Interviewer: The target is a CoA-binding protein from Deltaproteobacteria incertae sedis, possibly one domain of it: MAILTDDADIRRLLQAARVIAVVGVSTNPERTSHDIARRVLDAGRWRVHLVNPVYAGRELFGRPILASLAEVPEPVDIVDVFRRPDAVEPIVKDALAAGARAVWFQPGTENPEVIRRYADRLDLVTGACLGVMAGRAAGPGAP

The starting binder is a nanobody, numbered sequentially along its chain: DVQLVESGGGLVQPGGSLRLSCAASESGFSKYYMAWYRQGPGEQRELVAVINVKGGTKYADSVKGRFTISRDNAKNMVYLLMSNLRPEDTAVYYCNRVRGEPWGQGTQVTVSS

Computed backbone of the complex, before any changes:
């Protein structure tokens, strides 16, 4: 379990991952969480689940928005977080309960206390944008 | 830190059925995704079925339509109903939280005529 900031470690995580959940996704196309979720989907490499209790029951990008990670019916590899720093700890707890491999803190969501508390429990990504890294990652099945 | 005891394995003929049980020692496991894994001779442990906190399920393609995972949170139990068993289903079966440790002893399932 580690704090992943190095490009090579982050690329290895992305290459191994199959399922990504985007927590805090917005239905407003002007919001970063909307754009990043779209980019991850457009990369075509991962099965994507969308989570936001505010928009639960609505559709976005041809799939439902779920109320919580507890509703995702399969193991998630990466939980991509779009929440204020003072609101991220419950998402990390939900990720642990779901057996996620990593939590990815999008820029502006990082909480140093939460990162310290959970770094020995699962991988935590900081200092990178999933949408940017998804555009650079190798295609499905590549080393 | 959940201790897990798998049971219900045995020798069965092809086409037969078995029901595996998993007893968890800690009362808190109901908040976790639970899964069944299997490890055949000389193989890596593979995910077979998962059940989320709300009862939603997902299966490996090799077992879809034949296996059913369920849970009883009041009893801290997880089950795997296996139907139409094939020789390729022969393995030691383990339950755990998704990506959890440690592993129990598992329960051997042998499908042979």
């Amino acid at each position: 379990m580690a704090i992943l900031t190095d490009d090579a470690d982050i690329r290895r995580l992305l290459q191994a991952a199959r399922v990504i959940a985007v927590v805090g996704v917005s239905t407003n196309p002007e919001r970063t969480s909307h754009d990043i979720a779209r980019r991850v989907l457009d990369a075509g490499r991962w099965r994507v689940h969308l989570v936001n209790p505010v928009y639960a029951g609505r559709e976005l990008f041809g799939r439902p928005i779920l109320a919580s990670l507890a509703e995702v019916p399969e193991p998630v590899d990466i939980v991509d977080v779009f929440r204020r720093p003072d609101a991220v700890e419950p998402i990390v707890k939900d990720a642990l309960a779901a057996g996620a491999r990593a939590v990815w803190f999008q820029p502006g969501t990082e909480n140093p206390e939460v990162i310290r508390r959970y770094a020995d429990r699962l991988d935590l990504v900081t200092g990178a944008c999933l949408g940017v890294m998804a555009g650079r990652a190798a295609g499905p099945g590549a080393p | 830190d959940v201790q897990l005891v798998e049971s219900g394995g045995g020798l069965v003929q092809p086409g037969g059925s078995l029901r595996l049980s998993c007893a968890a020692s800690e009362s808190g496991f109901s908040k976790y995704y639970m899964a069944w894994y299997r490890q055949g001779p000389g193989e890596q442990r593979e995910l077979v079925a998962v059940i989320n906190v709300k009862g939603g399920t997902k299966y490996a393609d090799s077992v879809k339509g034949r296996f059913t995972i369920s849970r009883d949170n009041a009893k801290n139990m997880v089950y795997l109903l296996m139907s139409n068993l094939r020789p390729e289903d022969t393995a030691v079966y383990y339950c755990n939280r998704v990506r959890g440790e440690p592993w129990g002893q598992g329960t051997q399932v042998t499908v042979s005529s």

Where do they meet?

Designer: Mainly along the target's Ala70 to Asp77 and Ala97 to Arg101, where helices run into loops, with its strand residue Arg47 nearby. The binder uses all three CDR loops and framework residue Leu47. Every structure and binding outcome here is computed, and none is measured.

Interviewer: What does p.Val50Pro do in the binder's CDR2?

Designer: Predicted affinity rises, and this becomes the best design so far. Proline rests against the target's Pro75 as valine does, while the binder's Lys58 gains a backbone hydrogen bond with the target's Pro73. The rigid ring may help set CDR2 in a suitable shape.

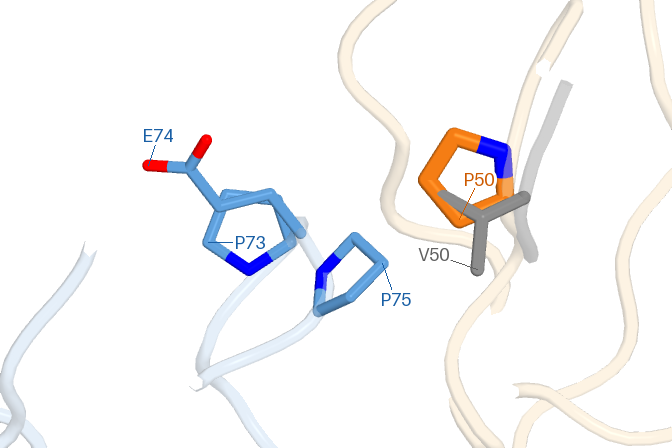
The edit p.Val50Pro beside target Pro73, Glu74 and Pro75, with the old side chain gray, the new one orange and the target's residues blue. These views use one predicted model apiece and draw its polar contacts as dashes; the discussion ignores those that don't recur across predictions.

Interviewer: And p.Lys54His, in the same loop?

Designer: Predicted affinity holds about level, so the edit is not kept. Histidine still touches the target's Glu71 but lacks lysine's salt bridge to it, and the binder's Val53 loses contact with the target's Ala70. Neither interaction seems to contribute much.

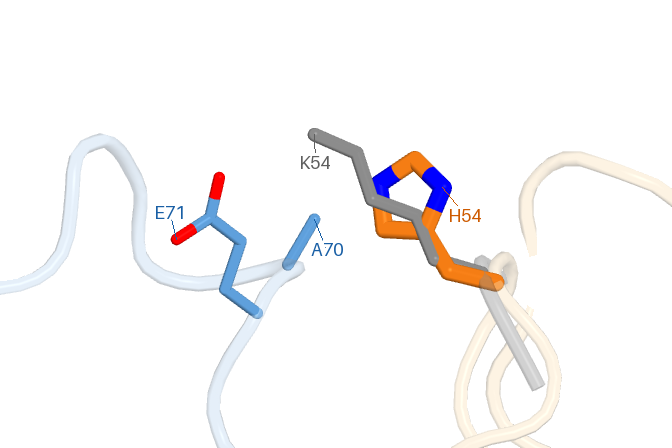
The edit p.Lys54His with target Ala70 and Glu71.

Interviewer: How does p.Tyr32Phe fare in CDR1?

Designer: There is little change in predicted affinity, and tyrosine stays. Both rings lie against the target's Ala97, which suggests that the hydroxyl is dispensable.

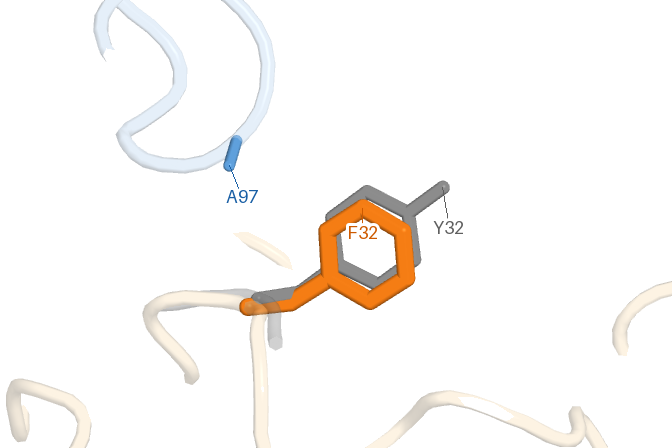
The edit p.Tyr32Phe next to target Ala97.

Interviewer: What about p.Asn52Ser in CDR2?

Designer: Predicted affinity falls, so asparagine stays. Its amide hydrogen-bonds to the target's backbone at Ala70, Glu71 and Val72, whereas serine reaches only Ala70. The binder's Lys54 also comes away from Glu71. Serine is probably too short to hold this stretch.

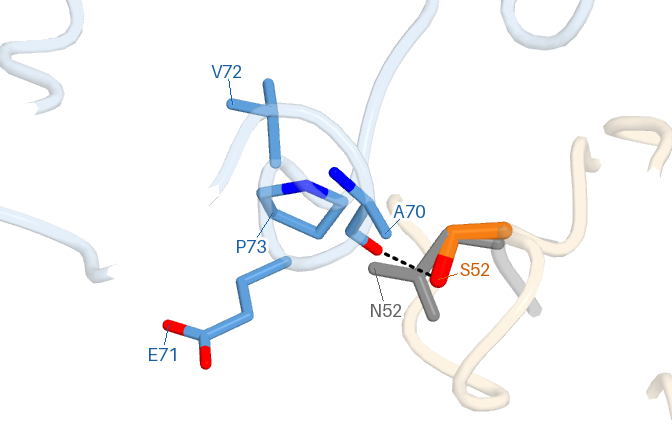
The edit p.Asn52Ser with target Ala70 through Pro73.

Interviewer: And p.Asn52Glu?

Designer: Predicted affinity falls steeply, and the candidate is dropped with no reliable bound arrangement. Asparagine can donate hydrogen bonds to backbone carbonyls, which charged glutamate cannot. Glutamate would also bring negative charge near the target's Glu71 and Glu74, so repulsion may contribute.

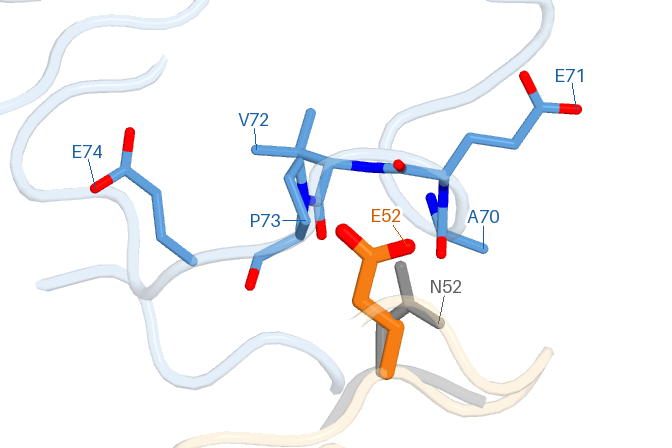
The edit p.Asn52Glu laid onto the earlier design's pose, near target Ala70 through Glu74.

Interviewer: What if a candidate combines p.Pro50Leu, p.Asn52Arg and, in CDR3, p.Arg99Gln?

Designer: It suffers a large fall in predicted affinity and is set aside. In the best design so far, binder Pro50 meets target Pro75, and binder Asn52 bonds to the target's backbone. Binder Arg99 hydrogen-bonds to the backbone of target Val76 and Gly99 and forms a salt bridge with Asp77. With all these residues replaced, the binder cannot be placed confidently, and no single edit can be blamed.

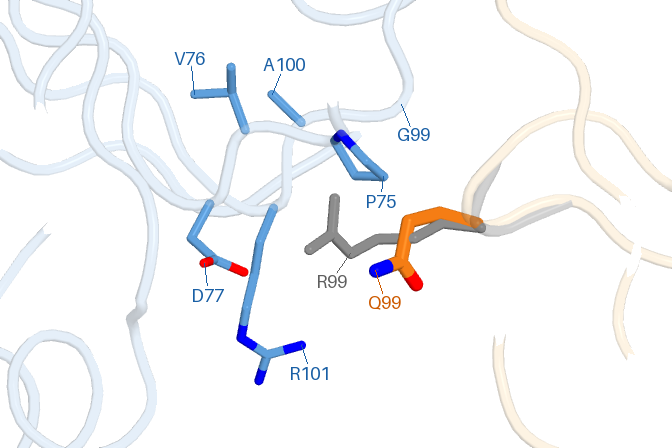
The edit p.Arg99Gln laid onto the earlier design's pose, with target Pro75 to Asp77 and Gly99 to Arg101.

Interviewer: What does p.Arg99Ile do alone?

Designer: Predicted affinity falls sharply, so arginine remains. Isoleucine's hydrocarbon side chain can neither donate hydrogen bonds nor pair with the target's Asp77, and no convincing complex emerges. Arginine's long reach and charged tip appear to anchor CDR3.

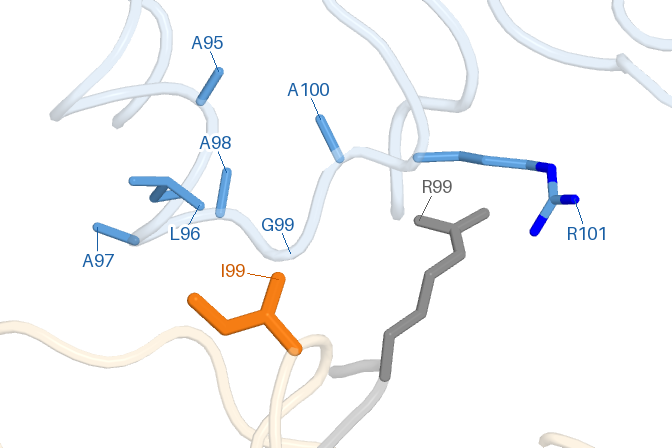
The edit p.Arg99Ile laid onto the earlier design's pose, beside target Ala95 through Arg101.

Interviewer: How about p.Tyr32Leu, p.Val53Ala and p.Lys54His together?

Designer: Predicted affinity rises, and all three join Pro50 in the best design so far. Binder Leu32 keeps tyrosine's contact with target Ala97. Binder Ala53 has no lasting contact where valine meets target Ala70, and binder His54 gives up the packing and salt bridge with target Glu71, only grazing Ala70. These contacts do not explain the gain. The histidine edit is neutral alone, but the credit cannot be divided within this combination.

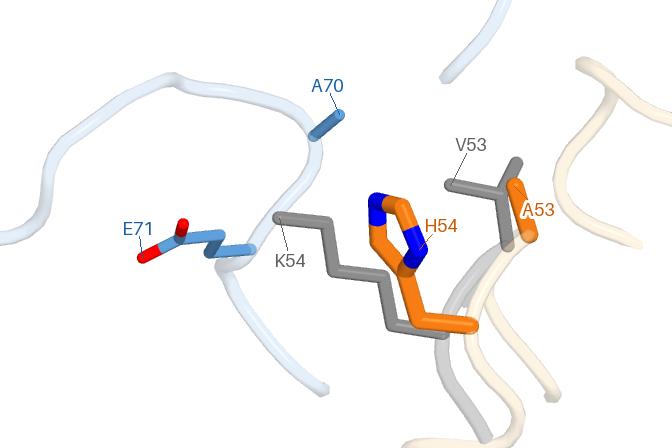
The edits p.Lys54His and p.Val53Ala with target Ala70 and Glu71.

Interviewer: What happens with p.Arg99Asp?

Designer: A large fall in predicted affinity rules it out, and its placement is uncertain. The binder's Arg99 lies against the target's Arg101 despite their like charges, so an acid might seem attractive. But aspartate is short, cannot donate arginine's hydrogen bonds and would probably repel the target's Asp77.

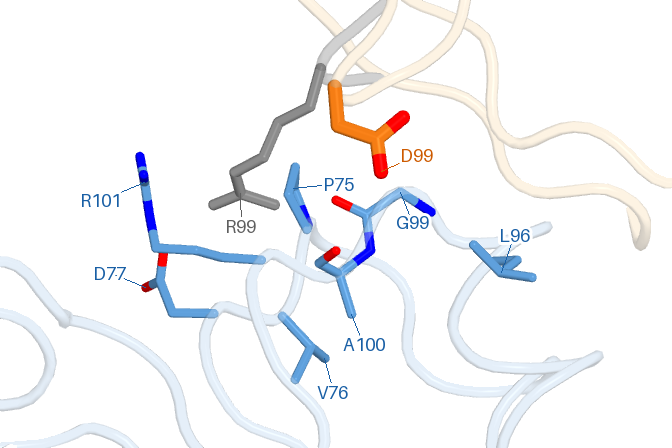
The edit p.Arg99Asp laid onto the earlier design's pose, with target residues including Val76, Asp77, Gly99 and Arg101.

Interviewer: And p.Gly56Trp with p.Val98Ile and p.Arg99Leu?

Designer: Predicted affinity falls a long way, and none is kept. Beforehand, binder Gly56 in CDR2 just brushes target Pro73, and binder Val98 in CDR3 sits against target Pro75 and Gly99. The candidate has no dependable bound position. Added bulk could cause crowding, though losing Arg99's polar contacts may be enough.

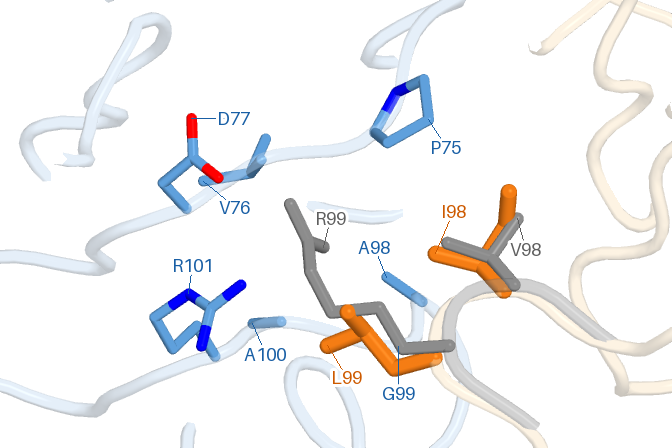
The edits p.Arg99Leu and p.Val98Ile laid onto the earlier design's pose, with target Pro75 to Asp77 and Ala98 to Arg101.

Interviewer: What comes of p.Leu32Val, p.Val98Gln and p.Arg99Ile?

Designer: Predicted affinity falls heavily, leaving the best design so far unchanged. The edits shorten the side chain facing target Ala97, put a polar group by target Pro75 and remove the partner of target Asp77. No trustworthy complex results. Since p.Arg99Ile is so costly alone, this says little about the other two.

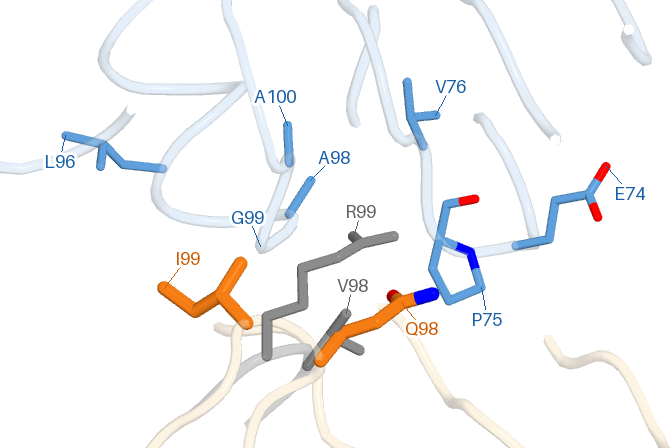
The edits p.Arg99Ile and p.Val98Gln laid onto the earlier design's pose, with target residues including Pro75, Val76 and Gly99.

Interviewer: What about p.Tyr33Met in CDR1?

Designer: This time predicted affinity rises, and methionine enters the best design so far. Tyrosine hydrogen-bonds to the target's backbone at Leu69, Ala70 and Val72, and presses on Ala70, Val72 and Ala98. Methionine gives up those bonds and settles against Glu74, Pro75 and Ala98, keeping the backbone bond to target Ala97. The binder's Asn52 and His54 now nestle against target Ala70. A flexible nonpolar chain may fit better here and let CDR2 close in.

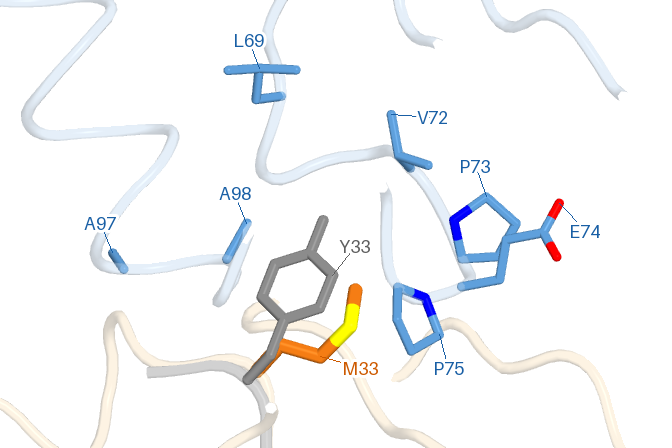
The edit p.Tyr33Met with target Leu69, Val72 to Pro75, Ala97 and Ala98.

Interviewer: How does a candidate with p.Met33Arg, p.Asn52Ser and p.Val98Leu do?

Designer: Its predicted affinity falls steeply, and it is discarded without a credible bound model. Arginine would put charge where methionine meets target Pro75 and Ala98, while leucine would enlarge the side chain by target Pro75 and Gly99. The serine edit is already unfavorable alone, so the damage may be shared.

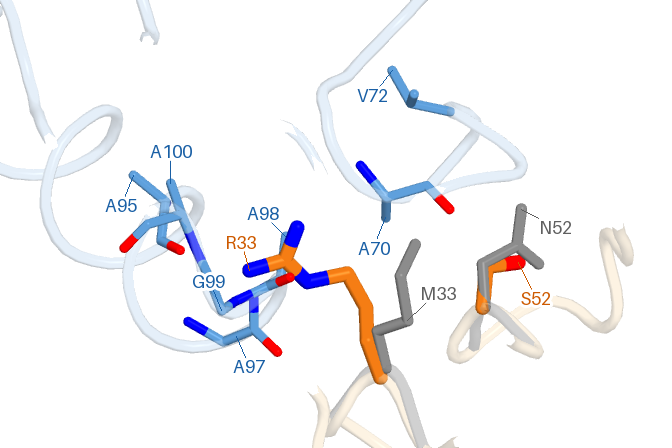
The edits p.Met33Arg and p.Asn52Ser laid onto the earlier design's pose, with target residues including Ala70, Val72, Ala97 and Ala98.

Interviewer: And p.Met33Arg with p.Pro50Val and p.Val98Gly?

Designer: Again the fall in predicted affinity is large, and the edits are left behind. Binder Met33, Pro50 and Val98 all touch the target's Pro75. Adding charge, undoing the proline and removing a side chain may dismantle that shared packing, but the position of the binder is too uncertain to tell.

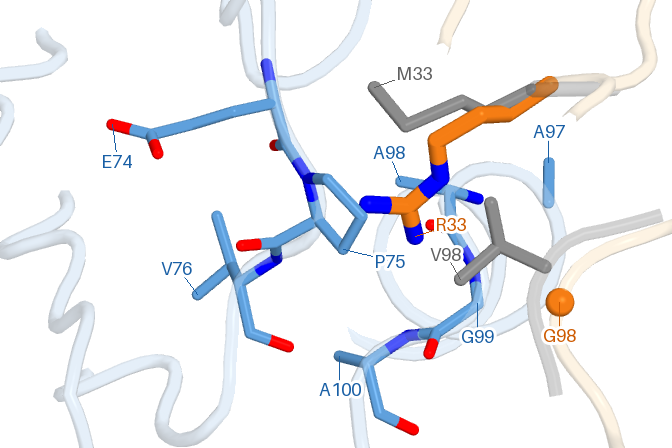
The edits p.Met33Arg and p.Val98Gly laid onto the earlier design's pose, with target Glu74 to Val76 and Ala97 to Ala100.

Interviewer: What does p.Met33Asn do?

Designer: Predicted affinity falls sharply, so methionine stays. Asparagine keeps the backbone bond to target Ala97 and the contact with Ala98, but no longer touches Glu74 or Pro75. It is probably too short and polar to fill space that methionine and tyrosine each occupy in their own way.

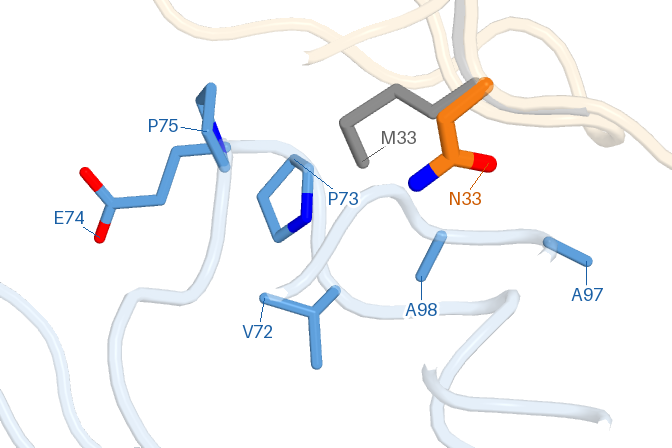
The edit p.Met33Asn with target Val72 to Pro75, Ala97 and Ala98.

Interviewer: Which design is best overall?

Designer: The one carrying p.Tyr32Leu, p.Tyr33Met, p.Val50Pro, p.Val53Ala and p.Lys54His. Its predicted affinity is far above the starting design's, and its interface is modelled with confidence.

Its sequence is: DVQLVESGGGLVQPGGSLRLSCAASESGFSKLMMAWYRQGPGEQRELVAPINAHGGTKYADSVKGRFTISRDNAKNMVYLLMSNLRPEDTAVYYCNRVRGEPWGQGTQVTVSS

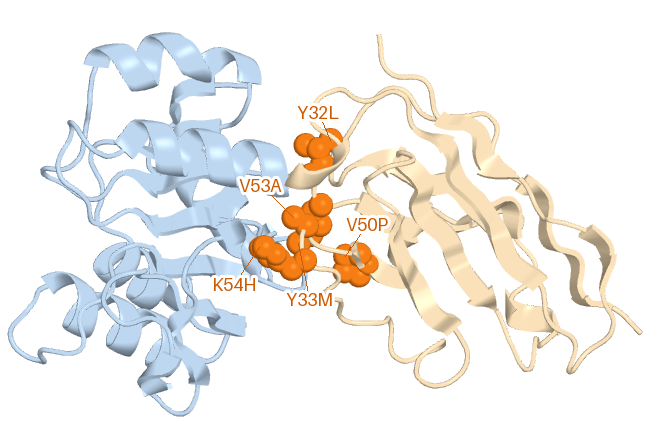
The whole final complex, with the target pale blue, the binder pale orange and side chains that differ from the start as orange spheres.

Interviewer: What does this target want from a binder?

Designer: The predictions favor nonpolar packing around the target's Pro75, flanked by polar anchors. Binder Met33, Leu47, Pro50 and Val98 supply the packing, with methionine preferred to tyrosine at 33 and proline to valine at 50. Leu47 and Val98 are never varied alone, so their requirements are less certain.

One anchor is binder Asn52, whose neutral amide bonds to the target's backbone from Ala70 to Val72. The other is binder Arg99, long and positive, reaching target Asp77 and the neighboring backbone. Binder position 32 accepts aromatic or leucine side chains against target Ala97, and position 54 needs no salt bridge.

The predictions disfavor a short polar residue at binder position 33, serine or an acid at 52, and trading Arg99 for a nonpolar or acidic side chain.